Interviewer: The target is Peptidoglycan-binding protein from Pseudomonadota: MDGELMKGDDVRALQQALTDKGFPCGKVDGVFGVGTEAAVRAFQASEGDLLVDGEAGPRTLARLGLITDASLPSVLGAVDTGVVARILTGARITNIEANLPPLLDGLKHFGLTDKKMVLMALATIAAETAGFKPIDEGISRFNTSPRGHPFDLYDNRTDLGNRGVPDGASFKGRGYIQLTGRHNYREIGKQIGVDLEGNPDLANDPQTAGLILACFLKNHEVRIKTALLARDFRRARRAVNGGSHGLEAFTEAYKRGEPLL

The starting nanobody, numbered sequentially along its chain, is: QVQLQESGGGLVQPGGSLRLSCAASGDIFGFILMGWYRQAPGHQRELVAVKYSGGYIFYTESVKGRFTISRDNARKMVYLQMNSLKPEDTAVYYCNAAEERRGEYGATPIDYWGQGTQVTVSS

The predicted pose of the binder on its target:
């Protein structure tokens, strides 16, 4: 935590988790105040091996089940083609067979092997690509001007790090999470060890797409886990997309997967 | 919530002028486009004019030179000045805006529409 007073749904989920474990915060109101700090201290003291500092740091959040740590049981062994077909009912078996092994490799690489994060990955795919494969962004009025070149509205987007024609088409959305923009291709490429800026089409390669998704989920793990613990699927979905596109598909896939893993 | 409200429509003779206004209210994070569409009875809704956040402006051919789109960012207003109006300009005119809710690595555009304002050009 950065030391500022926390507010919002992340704090509400923390407060609920503490309350569920017998450490009441006063009100579950989404404001990290003195009541929440006291509950955090009490929880830390009860664990015996946590620093009692009143801060919801990574070890405290992991002990509350709000983020993944390496000691959590892996569910990767339970995730096979049949299970995925039951979770994503619209997906073709051949797509699952082609794309599931690289996806699981990516999740393992980033240590996202627990039930919540594996279900998050599958539900994200359900919301983004019903066919269980990485895809190109399609041409639309939001990315292409009338009678303009494909993706020309992205060409000069300096907020995306684009530098003019043909960067819009070169760094259009790709993969499970629709990675967009020269800057994002470069930065994710560094994190996964792939030159995506020089080879943007690789973002749809099954192995690379799996690493991109896992990398992104890892970078947002606290936010995602906080939302999933609160069973706030809208907030969990927003962590990937910023909005609620595909929320029904996301939520249904997550819920279908819960009893299977 | 973003809400768009049009005004300024009405009845006008051929050759006349109207100025349509669109007021945007609510939390606005950044429109990637703002524009005007129109729909005549029995026809599909069609683009009239759009201004993109980068400054590029497009007009459909039938209104080019006669219509002008502009923005007042301080008042959160978009305008369509319509000059030399013709009977074929008769339609319901809709204000449209889109914002880009950008997650860290990708984005979903969010599309907003007004309720429409009637423009009737008749002699």
């Amino acid at each position: 935590m950065d030391g500022e007073l926390m507010k919002g749904d992340d704090v509400r989920a923390l407060q609920q988790a503490l309350t569920d474990k017998g450490f009441p915060c006063g009100k579950v109101d989404g404001v990290f105040g003195v009541g929440t700090e006291a509950a955090v201290r009490a929880f830390q003291a009860s664990e015996g091996d946590l620093l009692v500092d009143g801060e919801a740091g990574p070890r405290t959040l992991a002990r509350l089940g709000l983020i993944t740590d390496a000691s959590l049981p892996s569910v990767l062994g339970a995730v096979d083609t049949g299970v995925v077909a039951r979770i994503l009912t619209g997906a073709r078996i051949t797509n699952i067979e082609a794309n599931l092994p690289p996806l699981l490799d990516g999740l393992k690489h980033f240590g996202l092997t627990d039930k919540k994060m594996v279900l998050m990955a599958l539900a994200t795919i359900a919301a983004e690509t019903a066919g269980f494969k990485p895809i190109d962004e399609g041409i639309s009025r939001f990315n292409t001007s009338p009678r303009g070149h494909p993706f020309d509205l992205y060409d000069n987007r300096t907020d995306l790090g684009n530098r003019g024609v043909p960067d819009g088409a070169s760094f259009k959305g790709r993969g499970y999470i629709q990675l967009t923009g020269r800057h994002n291709y470069r930065e994710i490429g560094k994190q996964i060890g792939v030159d995506l800026e020089g080879n943007p089409d690789l973002a749809n390669d099954p192995q690379t797409a799996g690493l991109i998704l896992a990398c992104f989920l890892k970078n947002h793990e606290v936010r995602i886990k906080t939302a999933l613990l609160a069973r706030d699927f809208r907030r969990a979905r927003r962590a990937v997309n910023g909005g609620s596109h595909g929320l029904e598909a996301f939520t249904e896939a997550y819920k279908r997967g819960e009893p299977l893993l | 919530q973003v809400q768009l409200q049009e005004s300024g429509g009405g009845l006008v003779q051929p050759g006349g002028s109207l100025r349509l206004s669109c007021a945007a209210s609510g939390d606005i994070f950044g429109f990637i486009l703002m524009g005007w569409y129109r729909q005549a009875p029995g026809h599909q809704r069609e683009l009239v004019a759009v201004k993109y956040s980068g400054g590029y402006i497009f007009y459909t051919e039938s209104v080019k030179g006669r219509f002008t789109i502009s923005r007042d960012n301080a008042r959160k207003m978009v305008y369509l000045q319509m000059n030399s109006l013709k009977p074929e300009d008769t339609a319901v005119y809709y204000c449209n805006a889109a914002e880009e809710r950008r997650g860290e690595y990708g984005a979903t555009p969010i599309d907003y529409w007004g309720q429409g304002t009637q423009v009737t050009v008749s002699s």

Designer: Every structure and binding outcome here is computed, and none is measured.

Interviewer: What does E100D/D111P do in the binder's CDR3?

Designer: It scores far below the start, with no reliable pose. Originally, E100 forms a salt bridge with target R157, while D111 pairs with target R141 and rests against F142. Aspartate shortens the reach and proline removes a charge, so either could be responsible. The start stays.

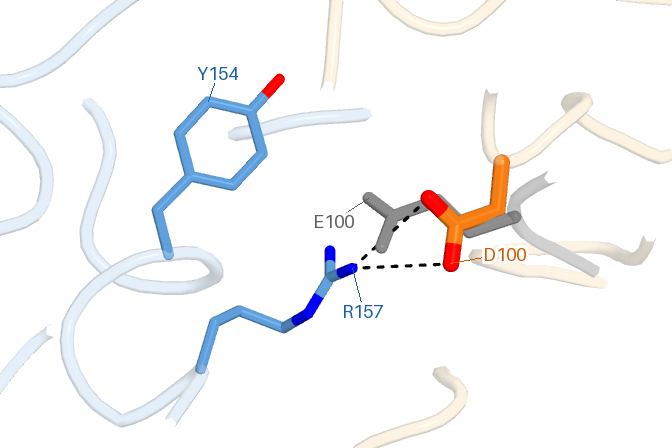
E100D near target Y154 and R157, with the old side chain gray, the new one orange and target residues blue. Dashes in these pictures mark polar contacts in a single prediction; the text follows the consensus of the predictions, so the two can differ.

Interviewer: What about Y56K/G103V/A107L?

Designer: This variant scores above the start and becomes the best design so far. In CDR2, position 56 trades packing against target S145 for a salt bridge with D152. In CDR3, V103 settles against target N241 and G242, which glycine only grazed. L107 reaches target Y154, L160 and T180, where alanine made no lasting contact. Charge pairing and added nonpolar bulk plausibly both help.

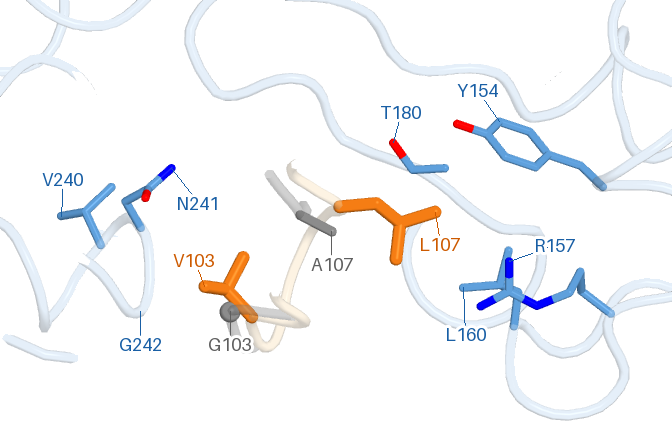
A107L and G103V with target Y154, L160, T180, N241 and G242.

Interviewer: And F58W/V103I/Y105W on top of that?

Designer: It scores about level with the best design so far and is not kept. In CDR2, W58 retains target P146 but loses R147, while I103 retains N241 but loses G242. At CDR3 position 105, tryptophan preserves tyrosine's packing against target I177, L179 and F216 and its backbone hydrogen bonds to T180 and N184. The extra bulk brings no apparent net gain.

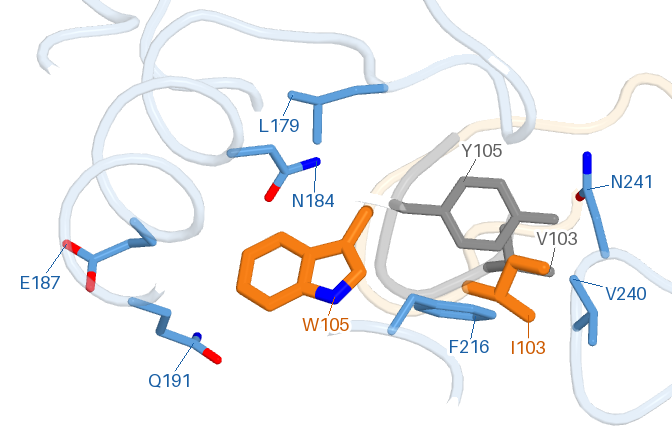
Y105W and V103I with target L179, N184, F216 and N241.

Interviewer: How does M34V/R102H/E104G/P109V fare?

Designer: It scores above the best design so far and replaces it. R102 paired with target D159 but sat near the positive R157; H102 hydrogen-bonds to D159, probably with less repulsion. G104 gives up glutamate's contacts with target N184, F216 and H220, while binder Y105 gains a hydrogen bond to target N219. V109 lies against target F142 as proline did, and CDR1 position 34 stays off the interface. No single mutation can be credited.

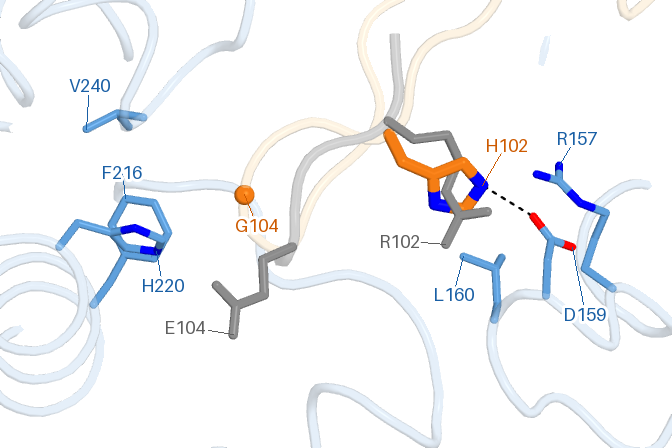
R102H and E104G with target R157, D159, F216 and H220.

Interviewer: What happens with G104E/T108G/V109P, which includes two reversions?

Designer: The variant scores below the best design so far and is dropped. E104 regains its hydrogen bond to target H220, P109 still meets F142, and G108 loses a faint touch on N241. Meanwhile, binder H102 loses target D159 and V103 loses G242. Recovering one contact may cost others along the loop.

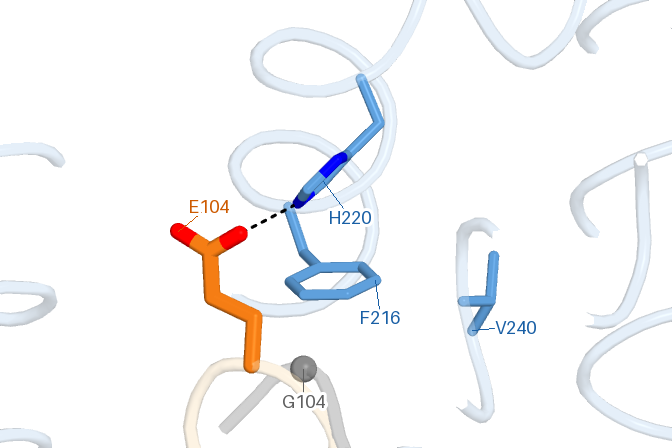
G104E with target F216, H220 and V240.

Interviewer: And H102Y/Y105T/L107D?

Designer: That scores far below the best design so far, and the pose shifts. Y102 loses target D159. Y105 lay among target L179, I188 and F216, with hydrogen bonds to T180, N184 and N219; threonine keeps only F216. D107 leaves leucine's site by target Y154 and L160, a largely nonpolar surface that probably suits a charge poorly.

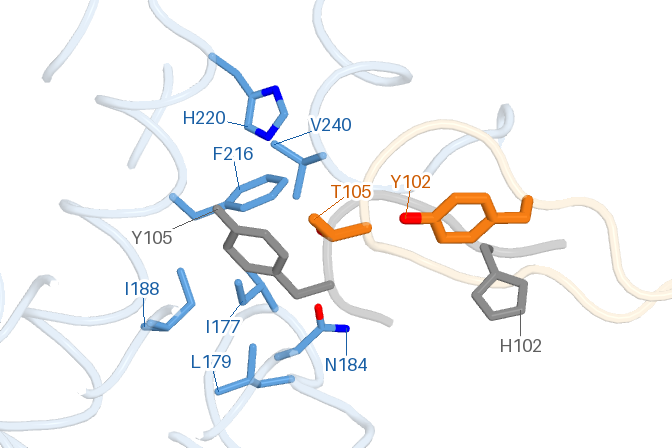
Y105T and H102Y with target L179, N184, I188 and F216.

Interviewer: What does L33S/Y105K give?

Designer: It also scores far below, and no dependable pose emerges. L33 in CDR1 only brushed target R141 and F142, whereas Y105 occupied a hydrophobic pocket. Burying lysine there would likely be costly, though serine could also disturb CDR1.

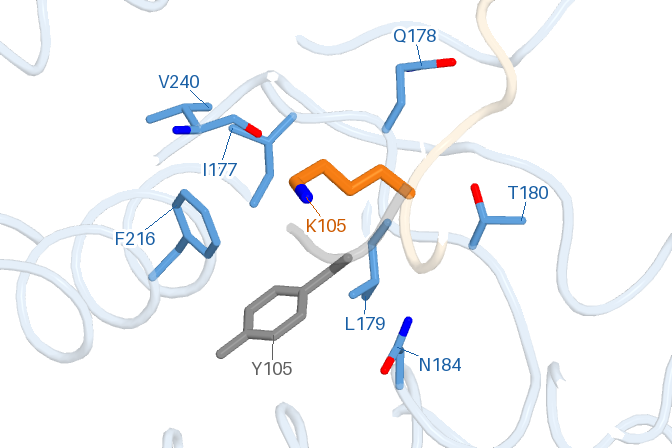
Y105K, laid onto the earlier design's pose, with target I177, L179 and F216.

Interviewer: How about F58Y/I110T?

Designer: This pair scores above the best design so far and is carried forward. Y58 lies against target P146 and R147 just as phenylalanine did, and CDR3 position 110 has no persistent target contact before or after. The contacts do not explain the gain.

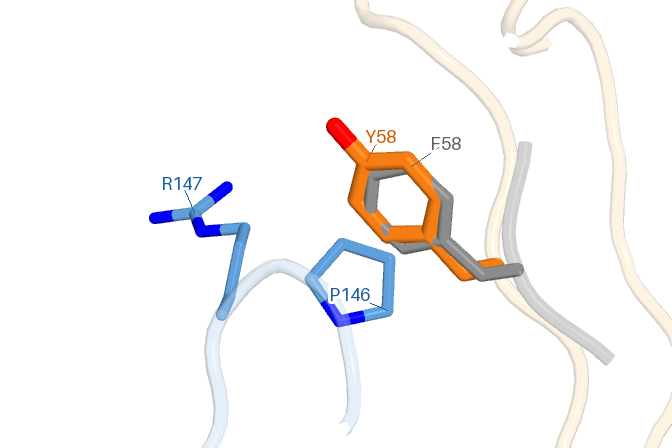
F58Y with target P146 and R147.

Interviewer: Where does L33I/Y52R/Y58F land?

Designer: Far below the best design so far. In CDR2, Y52 covered target S145, P146 and L153. Arginine keeps L153 and hydrogen-bonds to the R141 backbone, but loses the other two. F58 loses target R147, and binder K56 loses S145 and D152. I33 gains packing on target F142, which apparently cannot offset the disruption around CDR2.

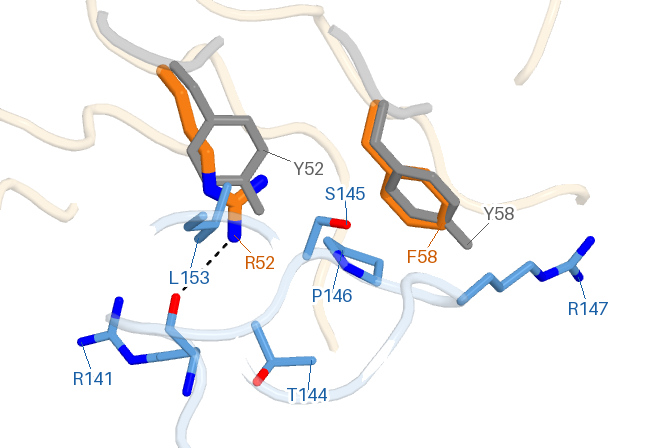
Y52R and Y58F with target R141, S145, P146, R147 and L153.

Interviewer: What about K56H/Y105R/D111G?

Designer: It scores far below the best design so far and adopts a different pose. H56 leaves target S145 and D152 for G65, T68 and V222. R105 leaves the pocket and bonds backbone to backbone with target G242, while G111 exchanges target R141 and F142 for a backbone bond to E187. Altering these separate anchors together probably undoes the original fit.

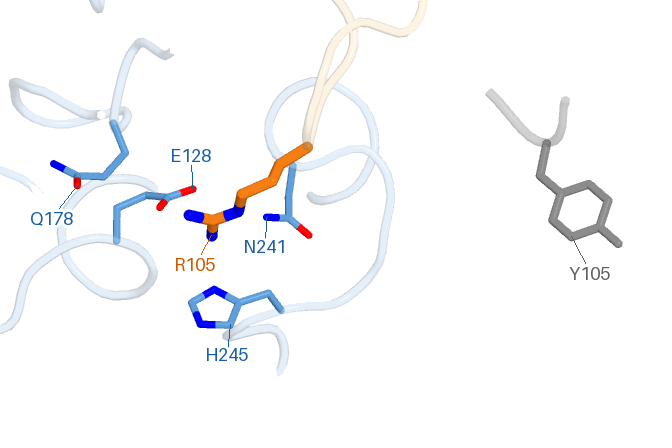
Y105R, with the old binder laid onto the new pose, near target E128, Q178, N241 and H245.

Interviewer: And L33V/A98G/Y105S?

Designer: That variant scores far below too. V33 gains packing against target F142, but G98 in CDR3 nearly loses it. S105 keeps the backbone bonds and much of the packing, and adds a hydrogen bond to the target I177 backbone, yet no longer reaches I188 or N219. Binder K56 also loses target S145, and L107 loses T180. Smaller side chains may leave the interface underfilled.

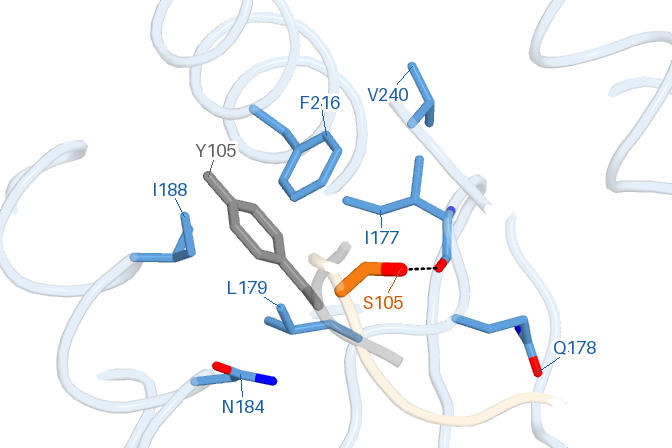
Y105S with target I177, L179, I188 and F216.

Interviewer: How does K56R/A98V/Y105W/D111E compare?

Designer: It scores below the best design so far, although most contacts survive. R56 keeps the salt bridge to target D152 but loses the hydrogen bond to S145, and W105 fills the pocket without bonding to N219. V98 and E111 retain their predecessors' target partners. The lost hydrogen bonds may matter, but so may the fit of the larger side chains.

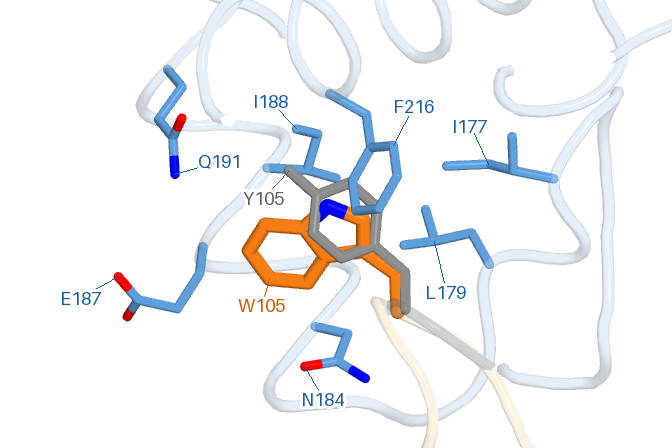
Y105W with target I177, L179, N184, I188 and F216.

Interviewer: What comes of R101Y/Y105A/L107I?

Designer: This scores below the best design so far as well. CDR3 position 101 only skims target G242 either way, I107 keeps leucine's partners, and binder T108 gains a hydrogen bond to target N241. A105 holds the backbone bonds but loses target I188 and N219. The drop is smaller than in the serine variant, so side-chain size at 105 cannot explain everything.

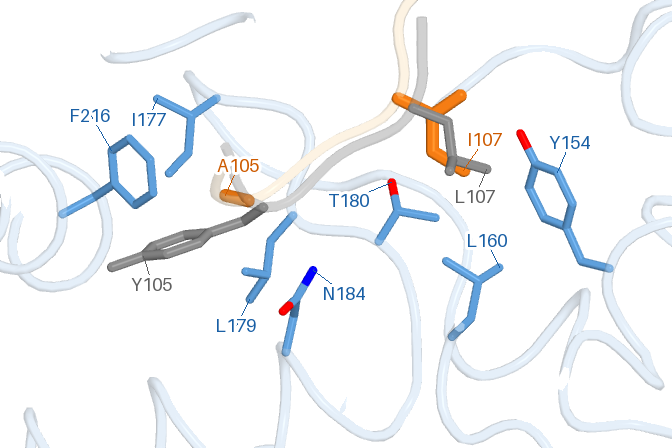
Y105A and L107I with target Y154, L160, L179, T180 and F216.

Interviewer: And H102I/Y105N/V109L?

Designer: It scores far below the best design so far, with no trustworthy pose. Isoleucine's side chain cannot make histidine's hydrogen bond to target D159, asparagine is small and polar for the pocket, and leucine adds bulk where valine met target F142. Any of these could contribute.

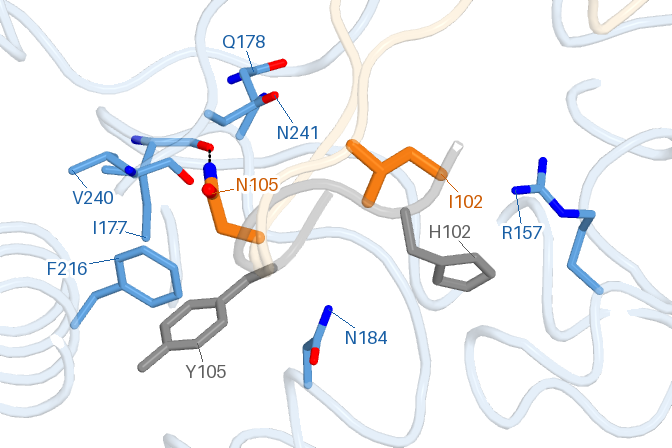
Y105N and H102I with target R157, I177, N184 and F216.

Interviewer: What does F29S/K56I/H102K/Y105W do?

Designer: It scores roughly even with the best design so far, which stays. CDR1 position 29 remains off the interface, and I56 loses target S145 and D152. However, K102 forms a salt bridge with target D159, and W105, though losing N219, extends to I212 and C215. Binder I32 also picks up target F142. Gains and losses may cancel.

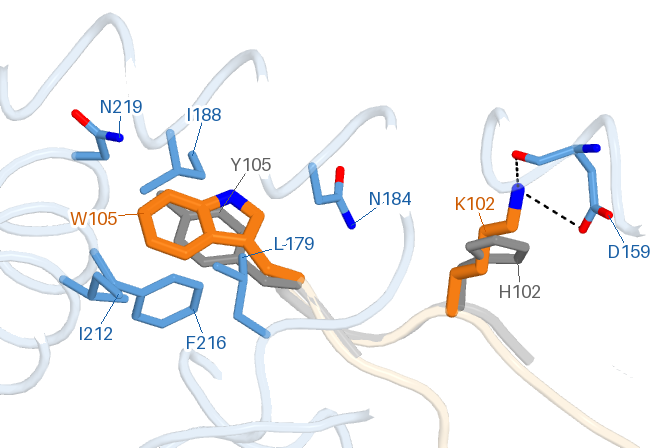
Y105W and H102K with target D159, L179, I212, F216 and N219.

Interviewer: Which design is best overall?

Designer: The one carrying M34V/Y56K/F58Y/R102H/G103V/E104G/A107L/P109V/I110T. It scores far above the start, with a confidently predicted interface: QVQLQESGGGLVQPGGSLRLSCAASGDIFGFILVGWYRQAPGHQRELVAVKYSGGKIYYTESVKGRFTISRDNARKMVYLQMNSLKPEDTAVYYCNAAEERHVGYGLTVTDYWGQGTQVTVSS

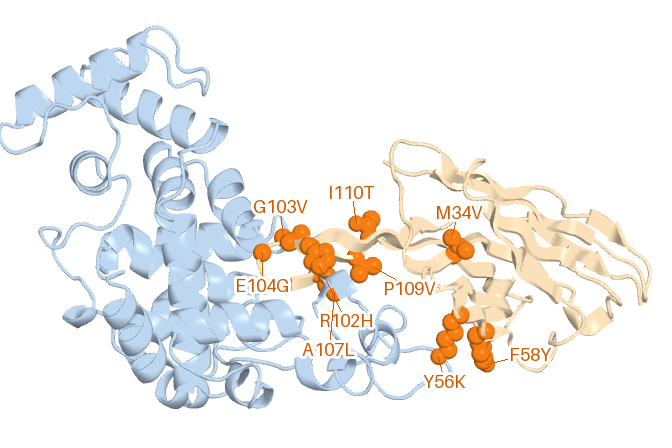
The final complex, with the target pale blue, the binder pale orange and side chains that differ from the start as orange spheres.

Interviewer: What does this target want from a binder?

Designer: The predictions favor an aromatic residue at binder position 105, filling the pocket of target I177, L179, I188 and F216 while its backbone bonds to T180 and N184. Tyrosine also reaches N219, and tryptophan can be tolerated. Nearby, they favor nonpolar L107 against target Y154 and L160, V103 against N241 and G242, and a hydrogen-bond donor at 102 for D159.

They also favor keeping acidic E100 and D111 opposite target R157 and R141, with compact A98 and V109 against F142. In CDR2, aromatic Y52 and Y58 cover target P146, and K56 pairs with D152, though that pairing appears dispensable when other contacts grow.

The predictions argue against small or charged residues at 105, a charge at 107, arginine at 52 and disturbing the acidic pair. Because every variant combines mutations, these preferences are inferences rather than isolated effects.